Designing a minibinder against lumazine synthase

The starting design is a helical minibinder of 85 residues that lies against its target, 6,7-dimethyl-8-ribityllumazine synthase, using its third, fourth and fifth helices.

Target: MTDTPHIMVVDARVHEDIADELARGAVAELDRAGATHIRYGVPGCLELPAAIMYAIRSMDFFTARKRFDGYVALGCVIRGETTRYETICAESARGLQDLALRYSLAVGNGILTVENREQAWARANVGSVNMGGRAARACLDMIDLKRKFRLYPR

Starting design: SMSEKEIREMMALLRKLQGMSLEERIAFFRKNPGERRLFLKFVRAVEEADDEESQRLFPAIAHMLDVFKDPKVFKRLVAEAEKME

A model of the two together, with the target as the first chain:
Amino acid sequence: MTDTPHIMVVDARVHEDIADELARGAVAELDRAGATHIRYGVPGCLELPAAIMYAIRSMDFFTARKRFDGYVALGCVIRGETTRYETICAESARGLQDLALRYSLAVGNGILTVENREQAWARANVGSVNMGGRAARACLDMIDLKRKFRLYPR
Amino acid sequence: SMSEKEIREMMALLRKLQGMSLEERIAFFRKNPGERRLFLKFVRAVEEADDEESQRLFPAIAHMLDVFKDPKVFKRLVAEAEKME
């Protein structure tokens, strides 16, 4: 087993310019840490937990493949005039947390939940808040914590 | 390692295997060596895939996970198919 972390980066392809900036920040942070990664796109934030679950199950089916040590989930939900905002935010967060607890996953949550695009940009901007990079850092920190307890990705 | 045509054929094969028991799938592969070889090619392609190929194969992998619920049963099917070669 190598010490180099291997990370699944999954991003929701709604608000693609914001998603791209989140991914740019996340990948830059992973590269700086010497981690390797594979990126996957999904249609929306509700699909982020499912994609991670696919990776978990795939590792059980194909045990010779390189395993993921951690997961970075990226996306952007901008409040609209309907209740869809609250549903997407709640269910995507619940799904990610459920997976993290049930499977002891190192998950960095970079899903932006904002009132408007200006707020989204302010948080995604790699030169500013860099929430994508912060999500990647959180993932790496949780991998480090798991290793301290001698918990390995299966 | 897998062409786009082969990926489409694999998707069609997965639809045929949907709902079959393990024993039915074993019998199916005994009678259909072409589809057996396609299945084994898919398994090898996934095992050997680099990052780009993994992304390209992902829809087929996801569908496979819906068809095969238990990795132990899946691995038995692979082993039985390999014995037929």

The binder's fourth helix runs from a target strand (I38 to Y40) onto a target helix (Y54 to F61), while its third and fifth helices meet the target around F61 and F62. All structures and binding outcomes here are computed, not measured. Mutations are always in the binder, and each design is built on and compared with the running best, initially the starting design.

1. Binder L65 rests against target Y54, R57, S58 and F61, and P71 against target D60 and F61. Is L65→F with P71→A worth pursuing? No, it is predicted to bind worse, and the starting design stays. The model cannot place this binder reliably. A bulky ring may crowd the leucine's site, though losing the proline could also matter.

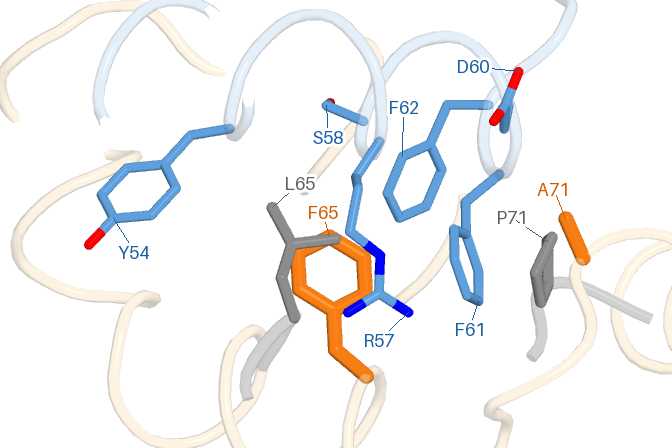
L65→F and P71→A near target Y54, R57, D60 and F61, with old side chains gray, new ones orange and target residues blue. In every panel, a dashed line is a polar contact in that particular model; the text goes by what most predictions agree on, which may be fewer bonds.

2. Binder A62 touches target Y54, and K75 hydrogen-bonds to the backbone of target D60. Is A62→V with K75→H a favourable change? Yes, the prediction is favourable, and both mutations are carried forward. Valine still meets Y54, perhaps covering more of its ring, while histidine bonds to the backbone of target F61. Either could account for the gain.

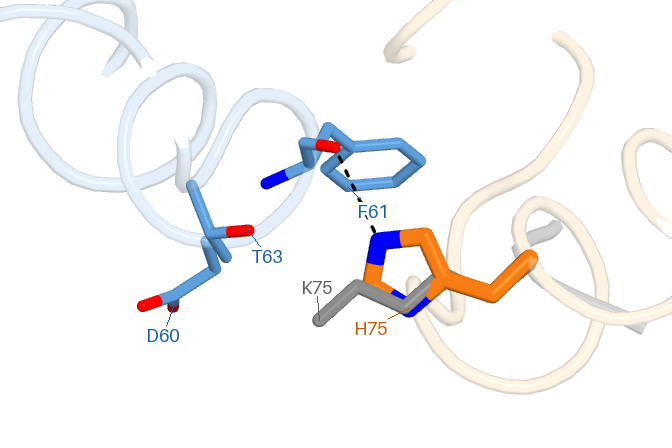
K75→H beside target D60, F61 and T63.

3. Binder D51, in the fourth helix, only grazes target H37 and I38 in the running best. Does D51→E make a stronger or weaker binder? Stronger, the model predicts, and it is kept. Glutamate settles against I38, and binder F68 regains a backbone hydrogen bond to target R57. The extra methylene probably helps reach the strand without changing the charge.

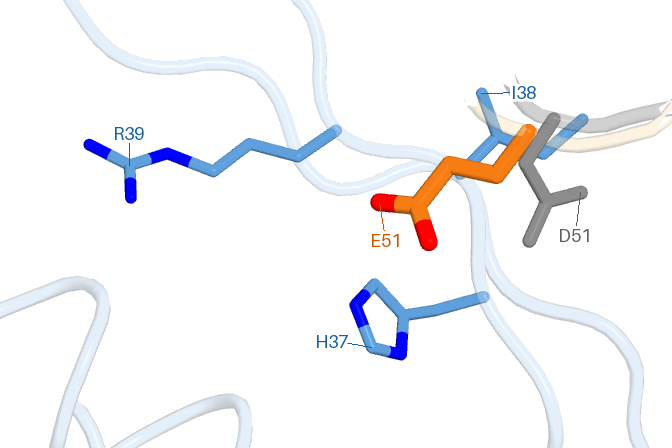
D51→E beside target H37, I38 and R39.

4. Binder I61 brushes target S58, F62 and R65, while P71 lies against target D60 and F61. Is I61→M with P71→I predicted to bind more strongly? No, it appears to bind far more weakly. Methionine contacts S58 and isoleucine keeps the proline's partners, so contacts do not explain the drop. Proline may help shape the start of the fifth helix.

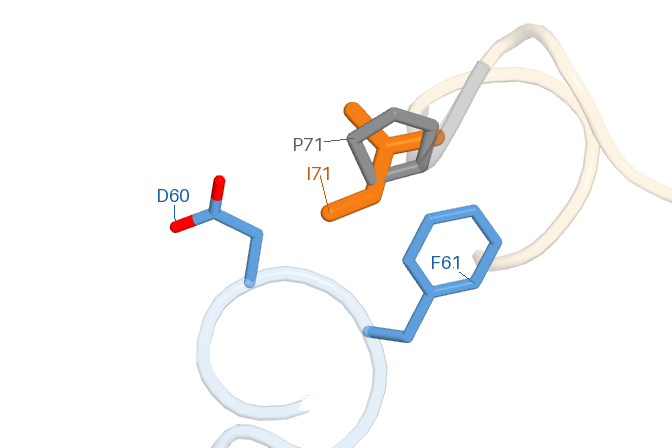
P71→I beside target D60 and F61.

5. Binder F42 skims target F62, and L65 sits among target Y54, R57 and F61. How does F42→W with L65→R alter the interaction? The predicted interaction is greatly diminished, with no dependable placement. Arginine would bring a positive charge to a largely nonpolar site beside R57, and tryptophan adds bulk, so both are suspects.

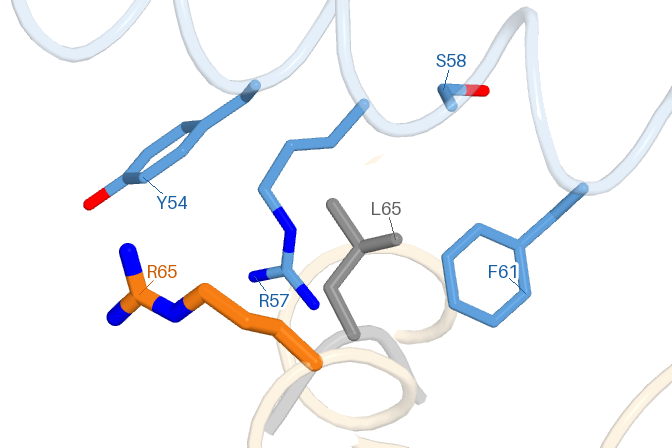
L65→R laid onto the earlier design's pose, near target Y54, R57, S58 and F61.

6. Binder V46 contacts target F62 and R65, and L65 contacts target Y54, R57 and F61. Is V46→I with L65→V worth pursuing? No, predicted binding is much worse, and the arrangement of the complex becomes uncertain. Both side chains remain hydrophobic, suggesting that shape matters: valine is shorter than leucine, and isoleucine needs more room than valine.

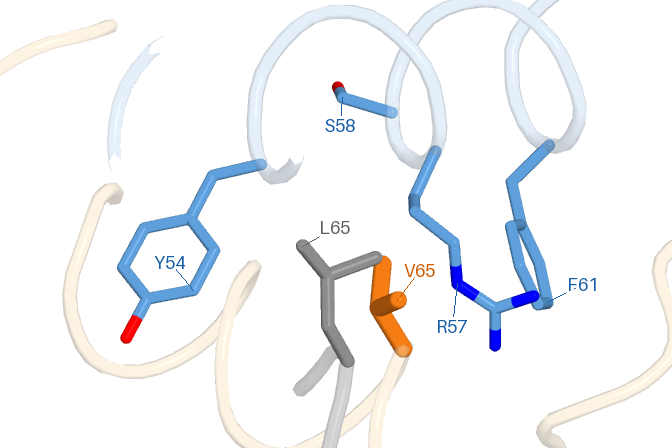
L65→V near target Y54, R57, S58 and F61.

7. Binder D70, in the loop before the fifth helix, makes only glancing contact with target F61. Is D70→K a favourable change? It is predicted to be neutral, and the running best stays. Lysine is just as peripheral, which probably explains why reversing the charge matters little. The backbone hydrogen bond to target R57 passes from binder F68 to K69.

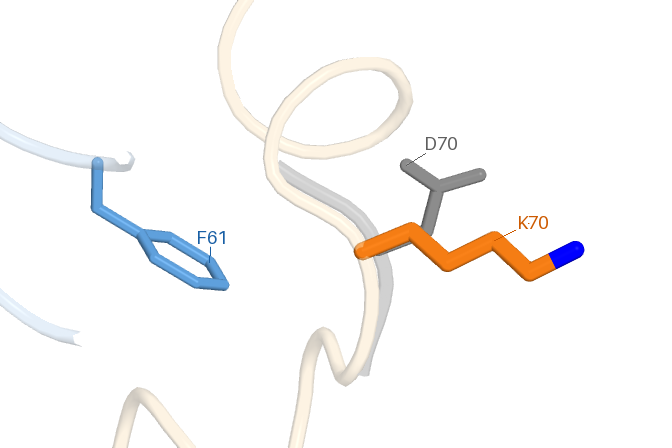
D70→K beside target F61.

8. Binder F58 leans on target Y40 and Y54, and F74 on target F61 and F62. Does F58→M with F74→Y give a stronger or weaker binder? Much weaker, by prediction, and no reliable binding position emerges. Methionine gives up a ring between tyrosines, while tyrosine brings a hydroxyl to a nonpolar patch. Either could upset the fit.

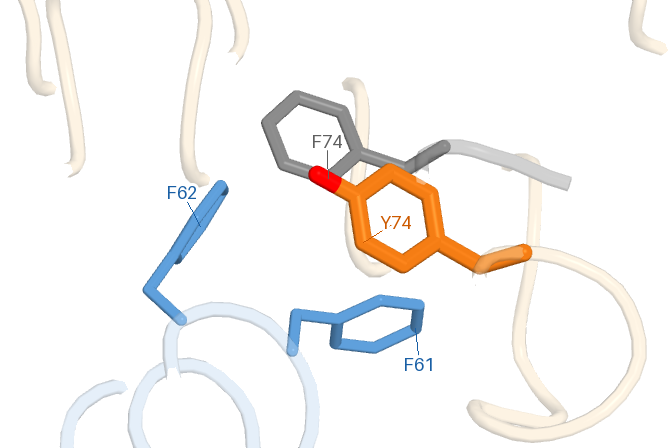
F74→Y beside target F61 and F62.

9. Binder E47 touches target F62 and A64 and hydrogen-bonds to the backbone of target A64 and R65, while Q55 bonds to the backbone of target R39. Is E47→W with Q55→Y predicted to bind more strongly? No, it appears far weaker, and the model finds no convincing placement. Large rings are probably poor substitutes for flexible polar side chains that reach the target's backbone.

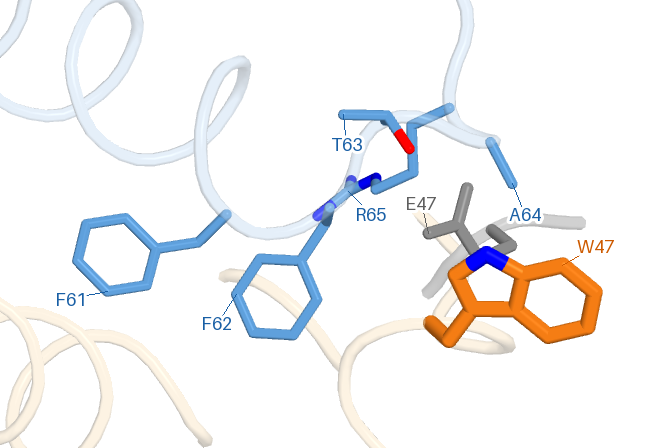
E47→W near target F62, A64 and R65.

10. Binder F42 and V43, in the third helix, both lie just at the edge of target F62. How does F42→Y with V43→I alter the interaction? It is greatly diminished in the prediction. Isoleucine does engage F62 and tyrosine stays marginal, but binder F74 loses its contact with that ring. Adding bulk on one side may displace a useful partner on another.

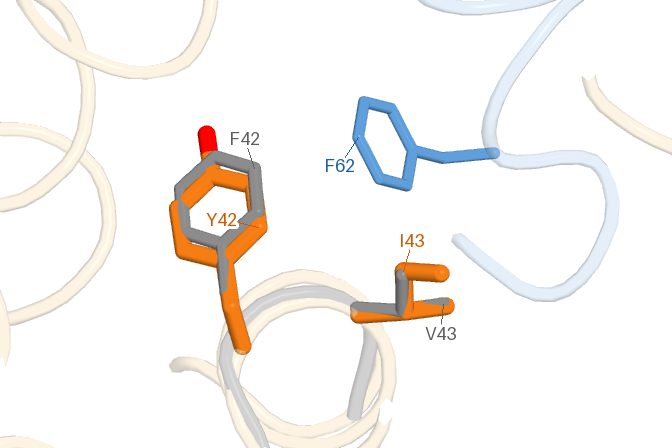
V43→I and F42→Y beside target F62.

11. Binder I61 lightly touches target S58, F62 and R65, and H75 hydrogen-bonds to the backbone of target D60 and F61. Is I61→L with H75→E worth pursuing? No, it is expected to bind worse. Leucine meets S58 and F62, but glutamate finds no lasting partner, and binder E47 loses touch with target A64. Glutamate cannot donate hydrogen bonds to backbone carbonyls and may be repelled by D60, which could outweigh the added packing.

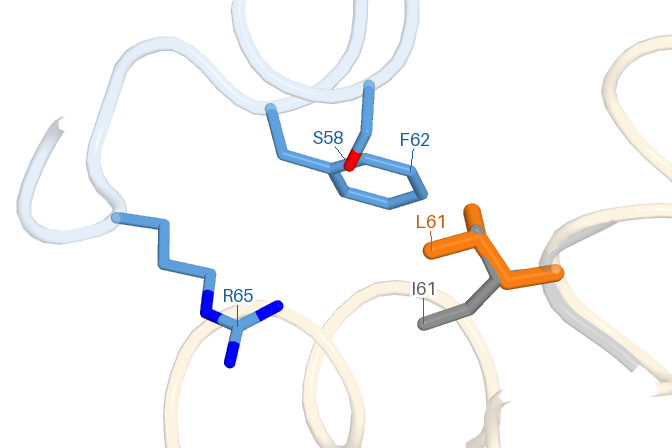
I61→L near target S58, F62 and R65.

12. Binder V62 and L65 both rest on target Y54, with L65 also reaching target R57 and F61. Is V62→S with L65→Y a favourable change? No, the prediction is strongly unfavourable, and the binder has no well-defined position. Serine removes nonpolar surface and tyrosine adds a large polar ring, plausibly spoiling the fit around Y54.

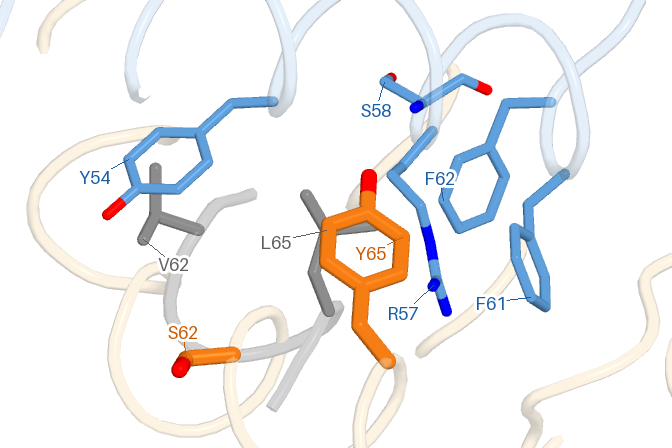
L65→Y and V62→S near target Y54, R57 and F61.

13. Binder S54 touches target I38 and hydrogen-bonds to target R65, while F68 contacts target F61 and bonds through its backbone to target R57. Does S54→Q with F68→M give a stronger or weaker binder? Far weaker, the model predicts. Glutamine bonds to target Y40 and R65 but leaves I38. Methionine keeps the F61 contact, and binder K69 takes over the R57 bond. Position 54 may have little room, though this pair cannot establish that.

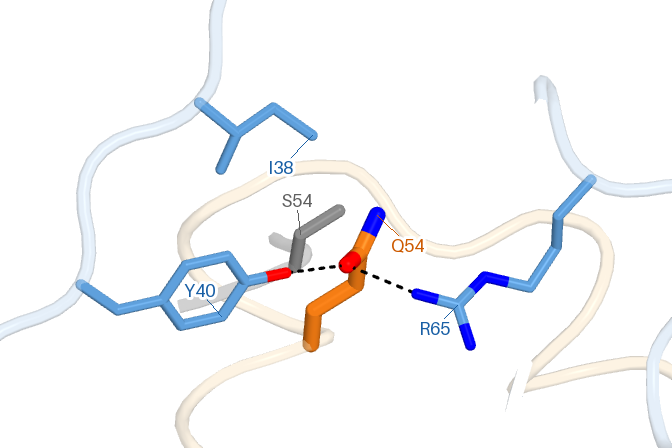
S54→Q near target I38, Y40 and R65.

14. Binder E47 lies along target F62 and A64, hydrogen-bonding to the backbone of target A64 and R65. Is E47→D predicted to bind more strongly? No, it appears to bind much more weakly. Aspartate still touches F62 and A64, but the hydrogen bonds disappear. With the charge unchanged and no other mutation involved, shorter reach is the likely cause.

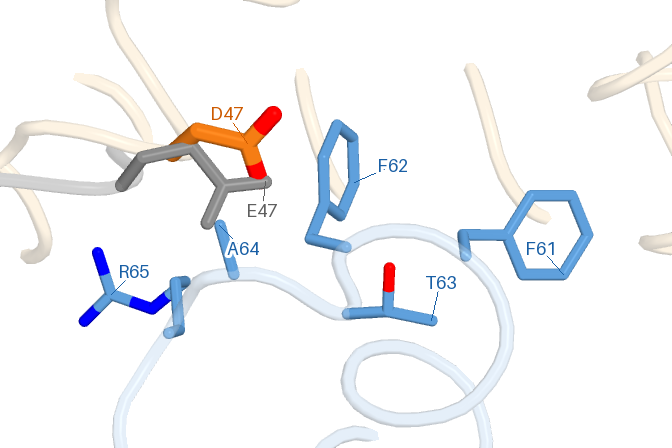
E47→D near target F62, A64 and R65.

15. Binder L65 nestles against target Y54, R57 and F61, and H75 bonds to the backbone of target D60 and F61. How does L65→T with H75→K alter the interaction? The computed interaction is sharply diminished, and the placement is unreliable. The starting design was placed with lysine at 75, so suspicion falls mainly on threonine, which is shorter and more polar than leucine.

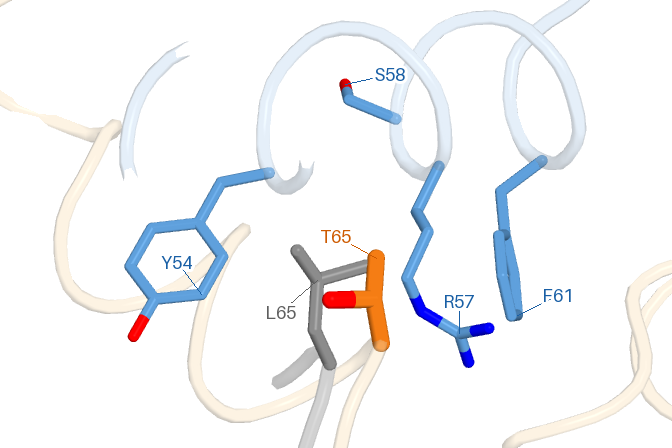
L65→T near target Y54, R57, S58 and F61.

16. Binder A60 has no consistent target contact, while F68 touches target F61 and bonds through its backbone to target R57. Is A60→V with F68→M worth pursuing? Yes, it is predicted to bind better, and both mutations are carried forward. Valine remains out of contact and methionine stays on F61. Binder F42 and I61 now engage target F62, and K69 bonds to R57. The helices may have settled differently, though neither mutation can be credited alone. The result also suggests that S54→Q was the liability in design 13.

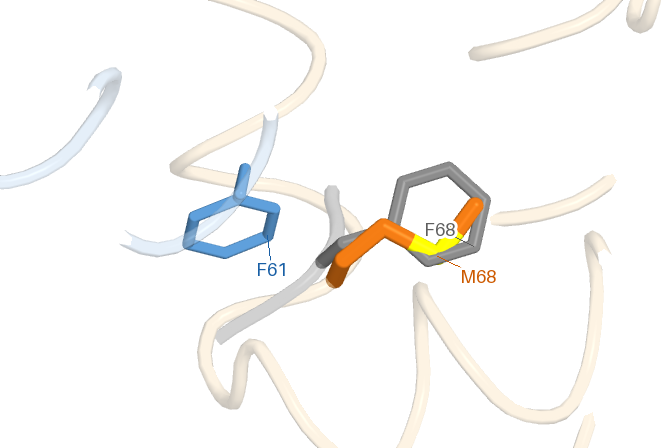
F68→M beside target F61.

17. In the running best, binder E51 contacts target I38 and hydrogen-bonds to the backbone of target R39, while I61 meets target F62. Is E51→H with I61→Y a favourable change? No, it is predicted to be very unfavourable, with no trustworthy placement. Histidine may miss the strand, or tyrosine may be too large to fit beside F62.

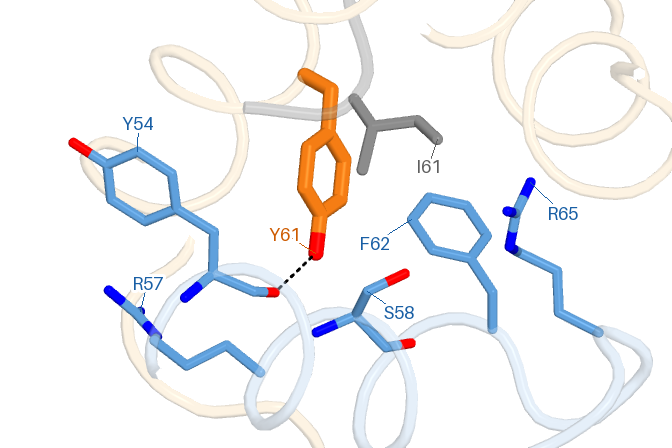
I61→Y near target Y54, S58, F62 and R65.

18. Binder E47 touches target F62 and A64, and L65 touches target Y54, R57, S58 and F61. Does E47→D with L65→F give a stronger or weaker binder? The prediction is far weaker, and it leaves the binder's position unresolved. Aspartate alone was costly in design 14 but still allowed a placement, so phenylalanine may add a problem of its own.

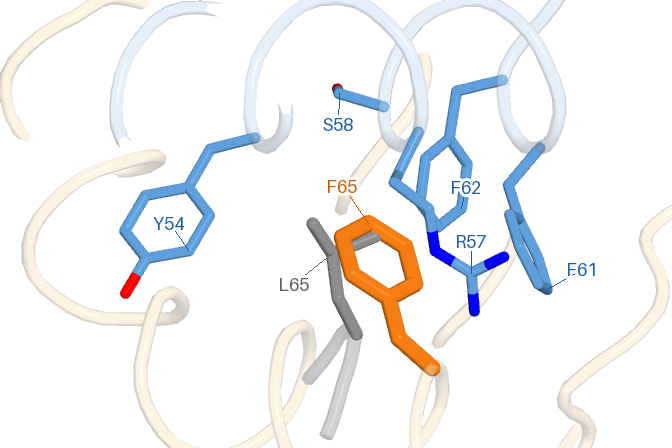
L65→F near target Y54, R57, S58 and F61.

19. Binder E47 rests on target F62 and A64, while S54 touches target I38 and hydrogen-bonds to target R65. Is E47→Q with S54→R predicted to bind more strongly? No, it appears far weaker. Glutamine only skims target T63 and R65, and arginine bonds to target S58 instead of serine's partners. Binder V46 loses target R65, and I61 loses target F62. Removing a negative charge and adding a long, positive side chain near R65 may push these surfaces apart.

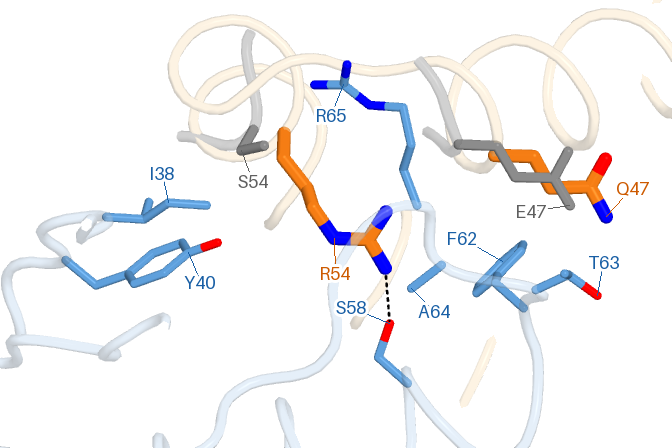
S54→R and E47→Q near target I38, S58, F62 and R65.

The best overall is design 16, which carries D51→E, A60→V, A62→V, F68→M and K75→H. It is predicted to bind far better than the starting design, with a confidently modelled interface.

Final design: SMSEKEIREMMALLRKLQGMSLEERIAFFRKNPGERRLFLKFVRAVEEADEEESQRLFPVIVHMLDVMKDPKVFHRLVAEAEKME

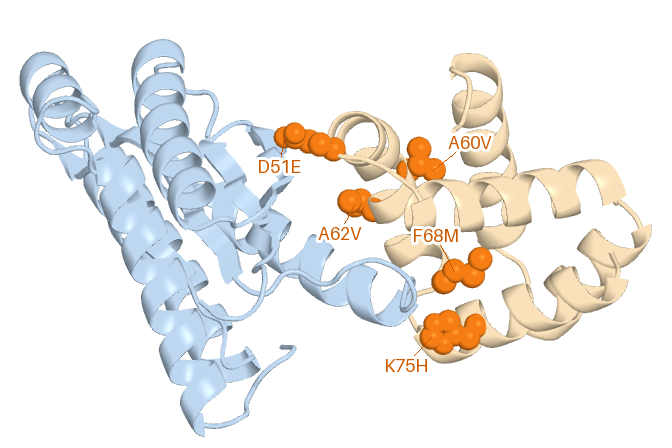
The final complex, with the target pale blue, the binder pale orange and side chains that differ from the start as orange spheres.

The predictions favor well-fitted nonpolar side chains around the target's aromatic residues. Binder F58, V62 and L65 cover target Y54, with F58 also reaching target Y40. Binder F42, V43, V46, I61, M64, M68, P71 and F74 surround target F61 and F62. Leucine looks especially important at 65: every design that replaced it lost a reliable placement, although each also carried another mutation.

Around this core, the predictions favor polar side chains of the right length. The clearest evidence is for glutamate over aspartate at binder 47, by the target loop, and at 51, by the target strand. The best design also keeps a small serine at 54 for target R65, glutamine at 55 for the backbone of target R39, and histidine at 75 for the backbone of target D60 and F61. Binder position 70 tolerates a charge reversal. The modelled results argue against shortening E47 and, less firmly because the mutations came in pairs, against long side chains at 54, replacing I61 or P71, and adding bulk or polarity to the aromatic core.